Fitting an antibody to a phage DNA packaging protein

The surface this antibody covered on its target, a phage DNA packaging protein, was made of two helices and the loops that follow them. It offered exposed backbone around several glycines, a small hydrophobic patch, and a charged stretch at the C-terminus. Every structure and every gain or loss in binding described here was computed, and none was measured.

The target sequence: MSILDGVKAYLRVDGNQEDEVIRTLIDTAKTFILQGTGVEVKETDAQSILCMHMIVGYWYENRNAVGQGAELPFTITAQLLQLETRGE

The starting antibody Fv: VH: QVQLVQSGAEVKKPGSSVKVSCKASGGSFSDHGYHWVRQAPGQGLEWMGGIILSLDSIDYNQRFKGRVTITADESTSTAYMELSSLRSEDTAVYYCARVNNPYTLLSPLAYWGQGTLVTVSS VL: DIVMTQTPLSLSVTPGQPASISCRSSQSLLRLLGRNSLHWYLQKPGQSPQLLIYFASRRFSGVPDRFSGSGSGTDFTLKISRVEAEDVGVYYCMQSRQLPLTFGQGTKLEIK

This is the structural model for those sequences.
């Protein structure tokens, strides 16, 4: 299953009409996570995938907030903190 | 307790390769990441690359232009660094280090090996 | 690459007196969630580097409380409140904000 397919399953989106938008959100979320936590999103790292899904899901429903960390819900920022510190 | 024991000093000729080992003890080898850092005589510290075993992730400092190969052997709990096409400027002490966060290389280098002197001379 | 600049490069201190070492980065080391990816190491003569301070201000296990770190963003300071003979060596700052990991030039601390 591709990252795109996994995100579409998470969002419960059928069909391919929104694939370009969703790919953009995926790329933006991966960059955001890497710059914010130092963690690269990888298919083999379930916790990193969950964080990416949560962020993409939030931005998918809130297109005006894309790329803005200050507007993320606390539940997402708590998960990002856990992702950043989990090996410490 | 974490302990990193490196292979012994080596003398090499220009153009050859060297492979330095770093045997880890004290905890699960495959749940951690390992860095290689070198120090030329009288000089500072230079990061060479690192491996995150749990994620099968390897990153290199591009300054070495592909001359560095980092590997690990889980059955012997040993990380390796190989530097090819040796030059006199590669004379240095080579250190392995283990991160205090096994999920990213972007971490403080908490535990260090004793260092391995590699001398490159004609 | 993020350039790390230490000052001074050499420091001679009377035992019992304070010491202060500065480290400046070419880019902010501050992460989204408020942590600074800046770490301090001591390399005693003939030894491997050892971690002293991580994430700008946190003392590593076994490090005496006379060592403290402060700063944020691009400017960081390591302080030793009372220098002892065992503190002799070269101090390095290192950033882990991005790869490649980069170190400052080092600050050699001597007792006079």
């Amino acid at each position: 299953m591709s990252i795109l397919d996994g995100v579409k399953a998470y969002l419960r989106v059928d069909g391919n009409q929104e694939d370009e938008v969703i790919r953009t959100l995926i790329d933006t979320a991966k960059t955001f996570i890497l710059q914010g936590t130092g963690v690269e999103v990888k298919e083999t790292d379930a916790q990193s995938i969950l964080c990416m899904h949560m962020i993409v899901g939030y931005w998918y429903e809130n297109r005006n907030a894309v790329g803005q960390g200050a507007e993320l819900p606390f539940t997402i920022t708590a998960q990002l903190l856990q992702l950043e510190t989990r090996g410490e | 307790q974490v302990q990193l024991v490196q292979s012994g000093a080596e003398v090499k000729k220009p153009g050859s390769s060297v492979k330095v080992s770093c045997k880890a003890s004290g905890g699960s080898f495959s749940d951690h990441g390992y860095h290689w850092v070198r120090q030329a005589p009288g000089q500072g510290l230079e990061w060479m690359g690192g491996i995150i075993l749990s994620l099968d992730s390897i990153d290199y400092n591009q300054r070495f232009k592909g001359r560095v190969t980092i590997t690990a052997d889980e059955s012997t709990s040993t990380a390796y660094m190989e530097l090819s096409s040796l030059r006199s400027e590669d004379t240095a002490v080579y250190y392995c280090a283990r991160v205090n966060n096994p999920y990213t290389l972007l971490s403080p280098l908490a535990y260090w090996g004793q260092g391995t002197l590699v001398t490159v001379s004609s | 690459d993020i350039v790390m600049t230490q000052t001074p490069l050499s420091l001679s201190v009377t035992p019992g007196q304070p010491a202060s070492i500065s480290c400046r980065s070419s880019q902010s080391l501050l992460r989204l969630l408020g942590r600074n990816s800046l770490h301090w190491y001591l390399q005693k003569p003939g030894q491997s580097p050892q971690l002293l301070i991580y994430f700008a201000s946190r003392r590593f296990s076994g490090v005496p409380d006379r060592f403290s770190g402060s700063g944020s963003g691009t400017d960081f300071t390591l302080k030793i409140s009372r220098v002892e003979a065992e503190d002799v060596g070269v101090y390095y700052c290192m950033q882990s904000r991005q790869l490649p990991l980069t170190f400052g030039q080092g600050t050699k601390l001597e007792i006079k």

Residues are numbered sequentially along each chain, without an antibody numbering scheme. At the start, the heavy-chain CDR-H3 loop lay against target Gly38, Arg86 and Gly87, while the light-chain CDR-L1 loop spanned the helices, from target Phe32 across to Leu80, Leu81 and Glu84. Each candidate was built from the best design so far, called the template, and compared with it.

1. Light-chain L32E and R35S, made together, were computed to be unfavorable. In the template, light-chain Leu32 rested on target Phe32 and Gly36, and light-chain Arg35 lay against target Glu84 while forming a salt bridge with Glu88. The candidate could not be placed reliably on the target. Making the loop more negative near these glutamates may have hurt, but the two changes could not be separated.

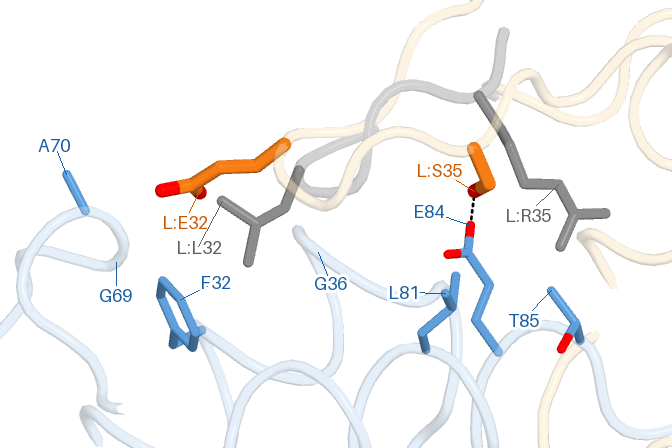
Light-chain L32E and R35S, with old side chains in gray, new ones in orange, and target residues including Phe32, Gly36 and Glu84 in blue. The close-ups each come from a single predicted structure, whose polar contacts are dashed; the description keeps to bonds found in a majority of the models.

2. Heavy-chain P102K was computed to be favorable and entered the template. The proline had simply leaned on target Gly87, whereas the lysine formed a backbone-to-backbone hydrogen bond with it. Proline lacks an amide hydrogen and restricts the chain, so the benefit may have come more from freeing the backbone than from adding a charge.

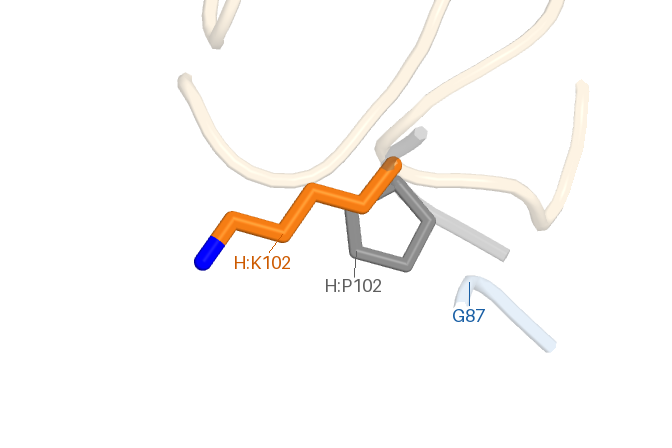
Heavy-chain P102K beside target Gly87.

3. Pairing light-chain L32H with R97L gave a favorable computed result, and both changes were kept. The histidine retained leucine's contacts with target Phe32 and Gly36, added hydrogen bonds to their backbones, and reached Gln35. Light-chain Arg97 had touched target Gln35, but its replacement found no lasting partner. Light-chain Arg31 and Leu33 also settled against target Gly36. Neither change could be credited alone.

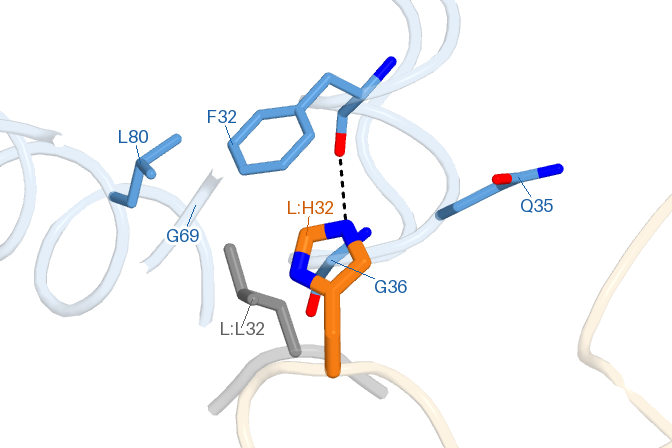
Light-chain L32H with target Phe32, Gln35 and Gly36.

4. Heavy-chain N100M was also computed to be favorable and was carried forward. Both asparagine and methionine only grazed target Gly87 and Glu88, so direct contact did not explain the gain. The effect may have passed through the neighbors: heavy-chain Asn101 gained a hydrogen bond to the target Glu84 backbone and contact with Glu88, and heavy-chain Lys102 closed up against target Gly87.

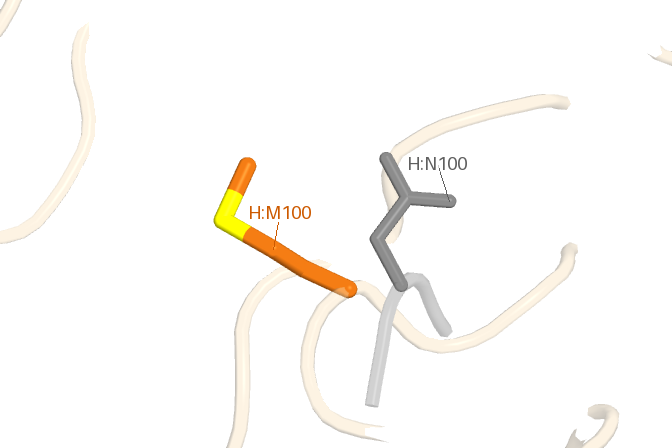
Heavy-chain N100M, with no target residue near enough to be drawn.

5. For heavy-chain N101R, the computed effect was strongly unfavorable. Asparagine had hydrogen-bonded to the target Glu84 backbone and touched Gly87 and Glu88. Arginine kept that bond, added others to the backbones of target Thr37 and Leu83, and formed a salt bridge with Glu88. These richer contacts did not account for the outcome. The longer side chain perhaps disturbed the wider fit, since heavy-chain Tyr103 left target Gly87 and light-chain His32 lost its bond to target Phe32.

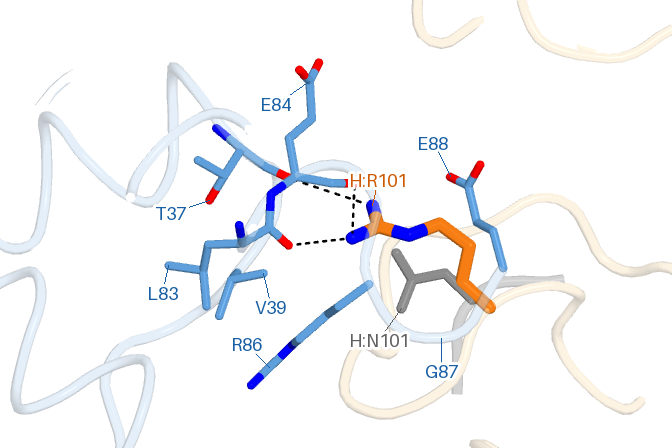
Heavy-chain N101R among target Thr37, Leu83, Glu84 and Glu88.

6. Heavy-chain Y103K was computed to be favorable and joined the template. Tyrosine had lain on target Arg86 and Gly87, while lysine lay against Asp45 and Arg86. The acidic aspartate may have offset the cost of bringing two positive charges together. Nearby, heavy-chain Asn101 gained a hydrogen bond to the target Arg86 backbone and heavy-chain Met100 reached target Glu88, although heavy-chain Lys102 gave up its bond to target Gly87.

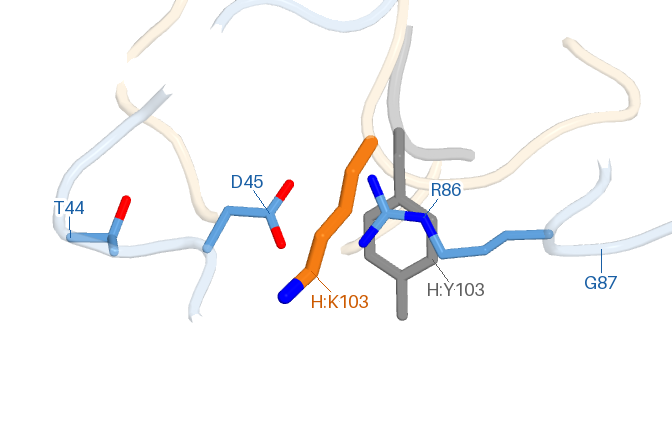
Heavy-chain Y103K with target Thr44, Asp45, Arg86 and Gly87.

7. Light-chain H32L, a return to the starting residue, was computed to be about neutral, so histidine stayed. Leucine lacked the hydrogen bonds to target Phe32 and Gly36, but it still touched Phe32 and Gln35 and bonded to Gln35 backbone to backbone. The histidine's bonds therefore seemed dispensable. This hinted that light-chain R97L had contributed in candidate 3, though that change was never tested alone.

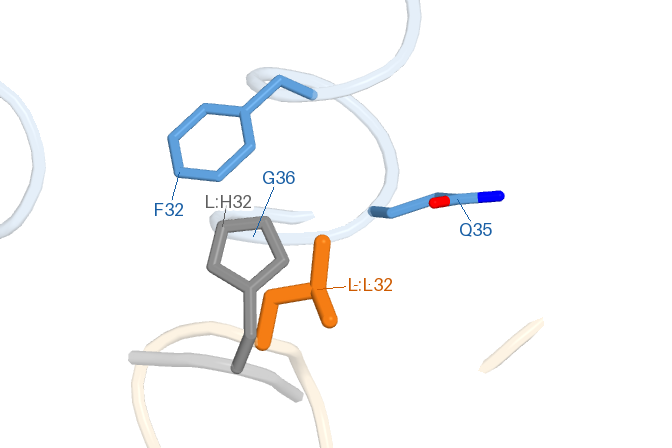
Light-chain H32L beside target Phe32, Gln35 and Gly36.

8. Light-chain R35Y came out strongly unfavorable in the computation. Arginine had lain along target Glu84 and paired with Glu88, and with tyrosine no dependable arrangement of the complex emerged. A neutral aromatic ring offers bulk but cannot form a salt bridge, which suggested that this acidic spot needed the positive charge.

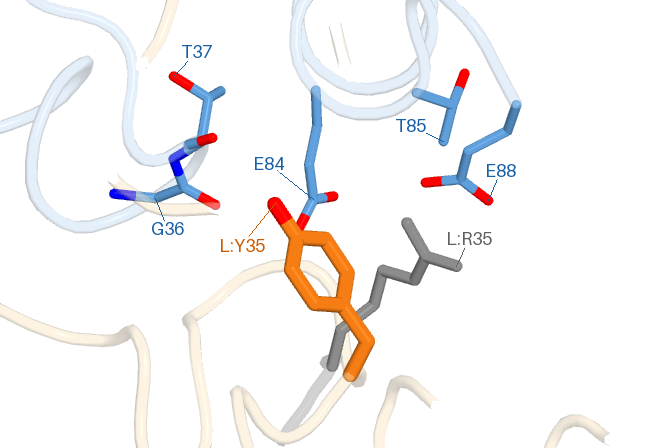
Light-chain R35Y laid onto the earlier design's pose, near target Glu84, Thr85 and Glu88.

9. Together, light-chain R31H and R58Y were computed to be strongly unfavorable. Light-chain Arg31 had covered target Gly36 and Thr37, hydrogen-bonded to the Thr37 backbone and made a salt bridge with Glu84. Light-chain Arg58, in CDR-L2, had only brushed target Glu88. The candidate's position was too uncertain to assign new contacts. The shorter, mostly neutral histidine was the likelier cause, but the pairing left that unproven.

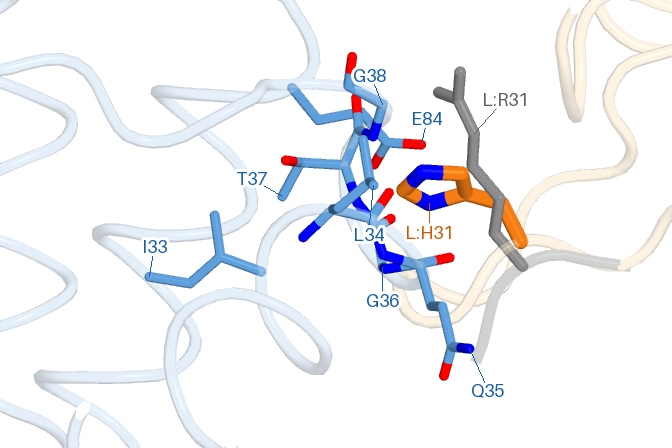
Light-chain R31H laid onto the earlier design's pose, near target Gly36, Thr37 and Glu84.

10. Heavy-chain K103Y combined with light-chain L33F had a strongly unfavorable computed effect. The tyrosine returned to target Arg86 and Gly87, giving up lysine's contact with Asp45. Light-chain Leu33 had fitted against target Gly36, Leu80 and Leu81, and phenylalanine kept Gly36 and Leu80 but missed Leu81. Undoing candidate 6 probably explained some of the loss, leaving the phenylalanine's share uncertain.

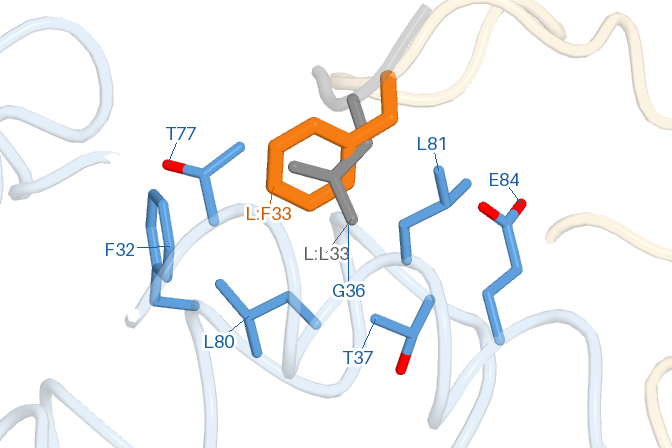
Light-chain L33F with target Gly36, Leu80 and Leu81.

11. On its own, light-chain L33Y was computed to be unfavorable. The tyrosine left leucine's place among target Gly36, Leu80 and Leu81 and touched Phe32 instead. A new salt bridge from light-chain Arg35 to target Glu84 was not enough to compensate. The hydrophobic patch appeared to suit a compact aliphatic side chain better than a large ring.

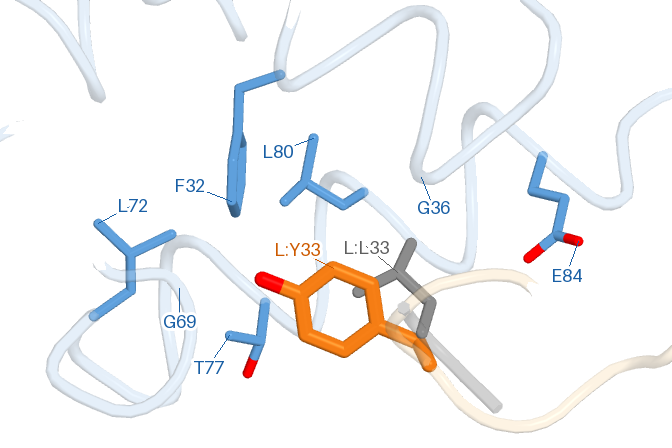
Light-chain L33Y among target Phe32, Gly36, Thr77 and Leu80.

12. Light-chain H32N made essentially no computed difference, and the template stood. Asparagine touched only target Gln35, dropping histidine's packing and hydrogen bonds at Phe32 and Gly36. As in candidate 7, a position that looked well connected seemed to owe little to those particular contacts.

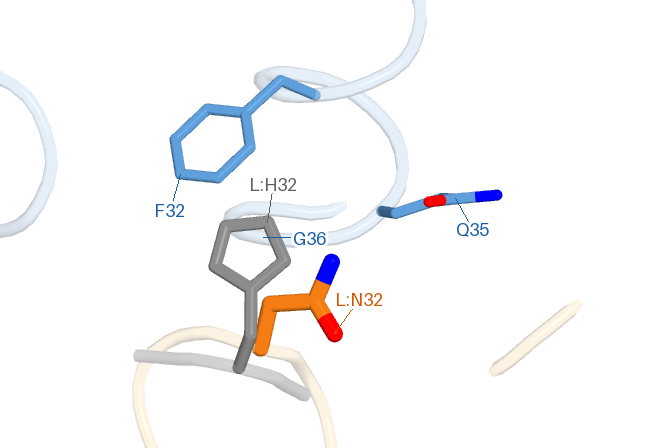
Light-chain H32N next to target Phe32, Gln35 and Gly36.

13. Heavy-chain N101E was computed to be unfavorable by a wide margin. In this template, asparagine hydrogen-bonded to target Glu88 and to the backbones of Glu84 and Arg86. Glutamate lost those bonds and sat against target Gly87 and Glu88, bringing negative charges together. A carboxylate cannot donate hydrogen bonds as an amide does, so both lost bonding and repulsion were plausible causes.

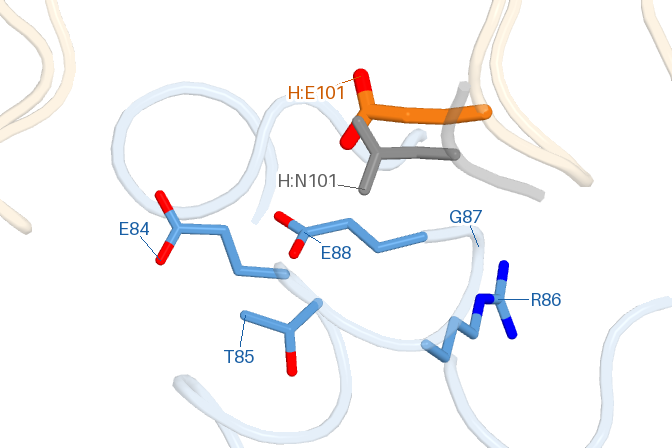
Heavy-chain N101E with target Glu84, Arg86, Gly87 and Glu88.

14. With heavy-chain N101G, the computed outcome was unfavorable. Glycine made none of asparagine's hydrogen bonds and only skimmed target Arg86, Gly87 and Glu88. Removing the side chain without adding a charge suggested that the amide itself was useful. The penalty was smaller than with glutamate, consistent with an extra cost for repulsion in that candidate.

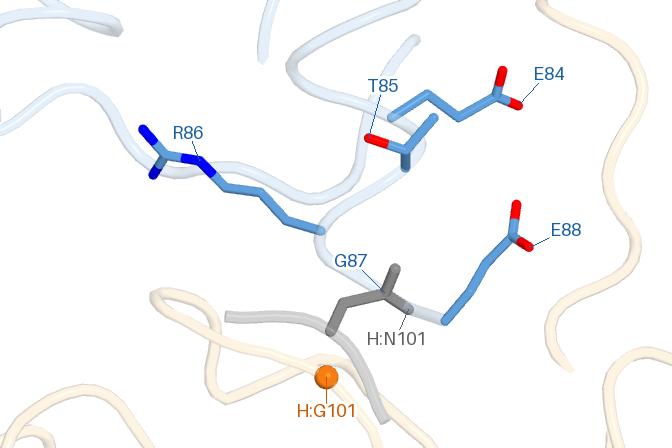
Heavy-chain N101G beside the target stretch from Glu84 to Glu88.

15. Light-chain R35L was computed to be strongly unfavorable. Arginine's contact with target Glu84 and salt bridge with Glu88 gave way to a complex that could not be modelled with confidence. Leucine can mimic part of arginine's hydrocarbon stem but not its charged tip. As with tyrosine, the result pointed to a need for charge and reach.

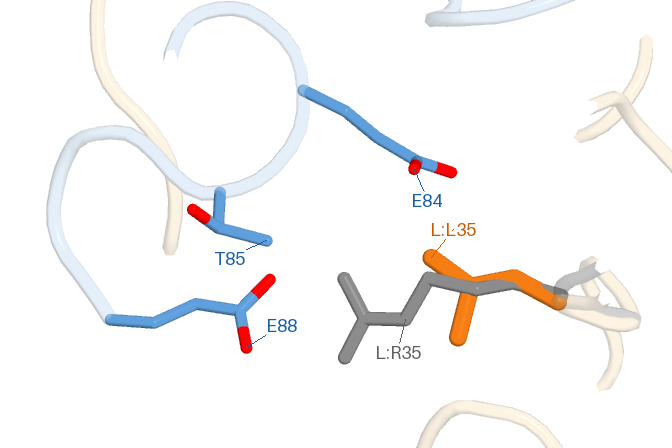
Light-chain R35L laid onto the earlier design's pose, near target Glu84, Thr85 and Glu88.

The best design overall was candidate 6, which carried heavy-chain N100M, P102K and Y103K with light-chain L32H and R97L. It was computed to be far more favorable than the start, and its interface was predicted with confidence.

Its sequence: VH: QVQLVQSGAEVKKPGSSVKVSCKASGGSFSDHGYHWVRQAPGQGLEWMGGIILSLDSIDYNQRFKGRVTITADESTSTAYMELSSLRSEDTAVYYCARVMNKKTLLSPLAYWGQGTLVTVSS VL: DIVMTQTPLSLSVTPGQPASISCRSSQSLLRHLGRNSLHWYLQKPGQSPQLLIYFASRRFSGVPDRFSGSGSGTDFTLKISRVEAEDVGVYYCMQSLQLPLTFGQGTKLEIK

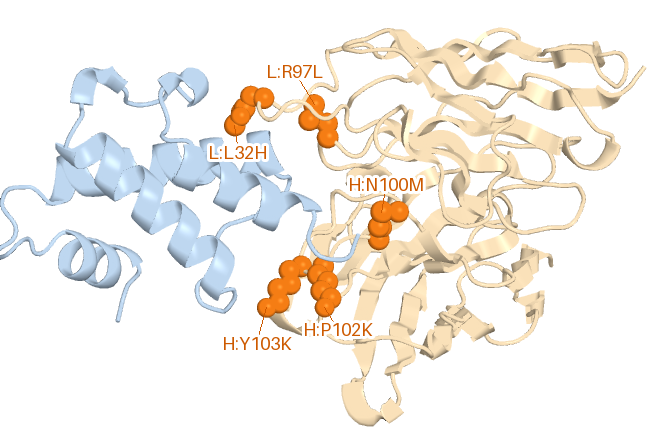
The whole final complex, with the target in pale blue, the antibody in pale orange, and side chains that differ from the start as orange spheres.

The predictions favored a binder that met the target's acidic C-terminal stretch with well-placed positive charges and hydrogen bond donors. Light-chain Arg35 paired with target Glu88, and heavy-chain Asn101 fitted a small neutral amide against the backbone of target Glu84 and Arg86. Light-chain Arg31, paired with target Glu84, probably mattered too, though it was only replaced alongside another residue. On the hydrophobic patch at target Leu80 and Leu81, the preferred partner was light-chain Leu33.

Around that core, the predictions favored methionine at heavy-chain 100, lysine over proline at heavy-chain 102, and lysine at heavy-chain 103 within reach of target Asp45. Light-chain 32 accepted histidine, leucine or asparagine about equally. They disfavored uncharged replacements for light-chain Arg35, tyrosine and possibly phenylalanine at light-chain 33, and arginine, glutamate or glycine at heavy-chain 101, where even added contacts were no substitute for the asparagine's fit.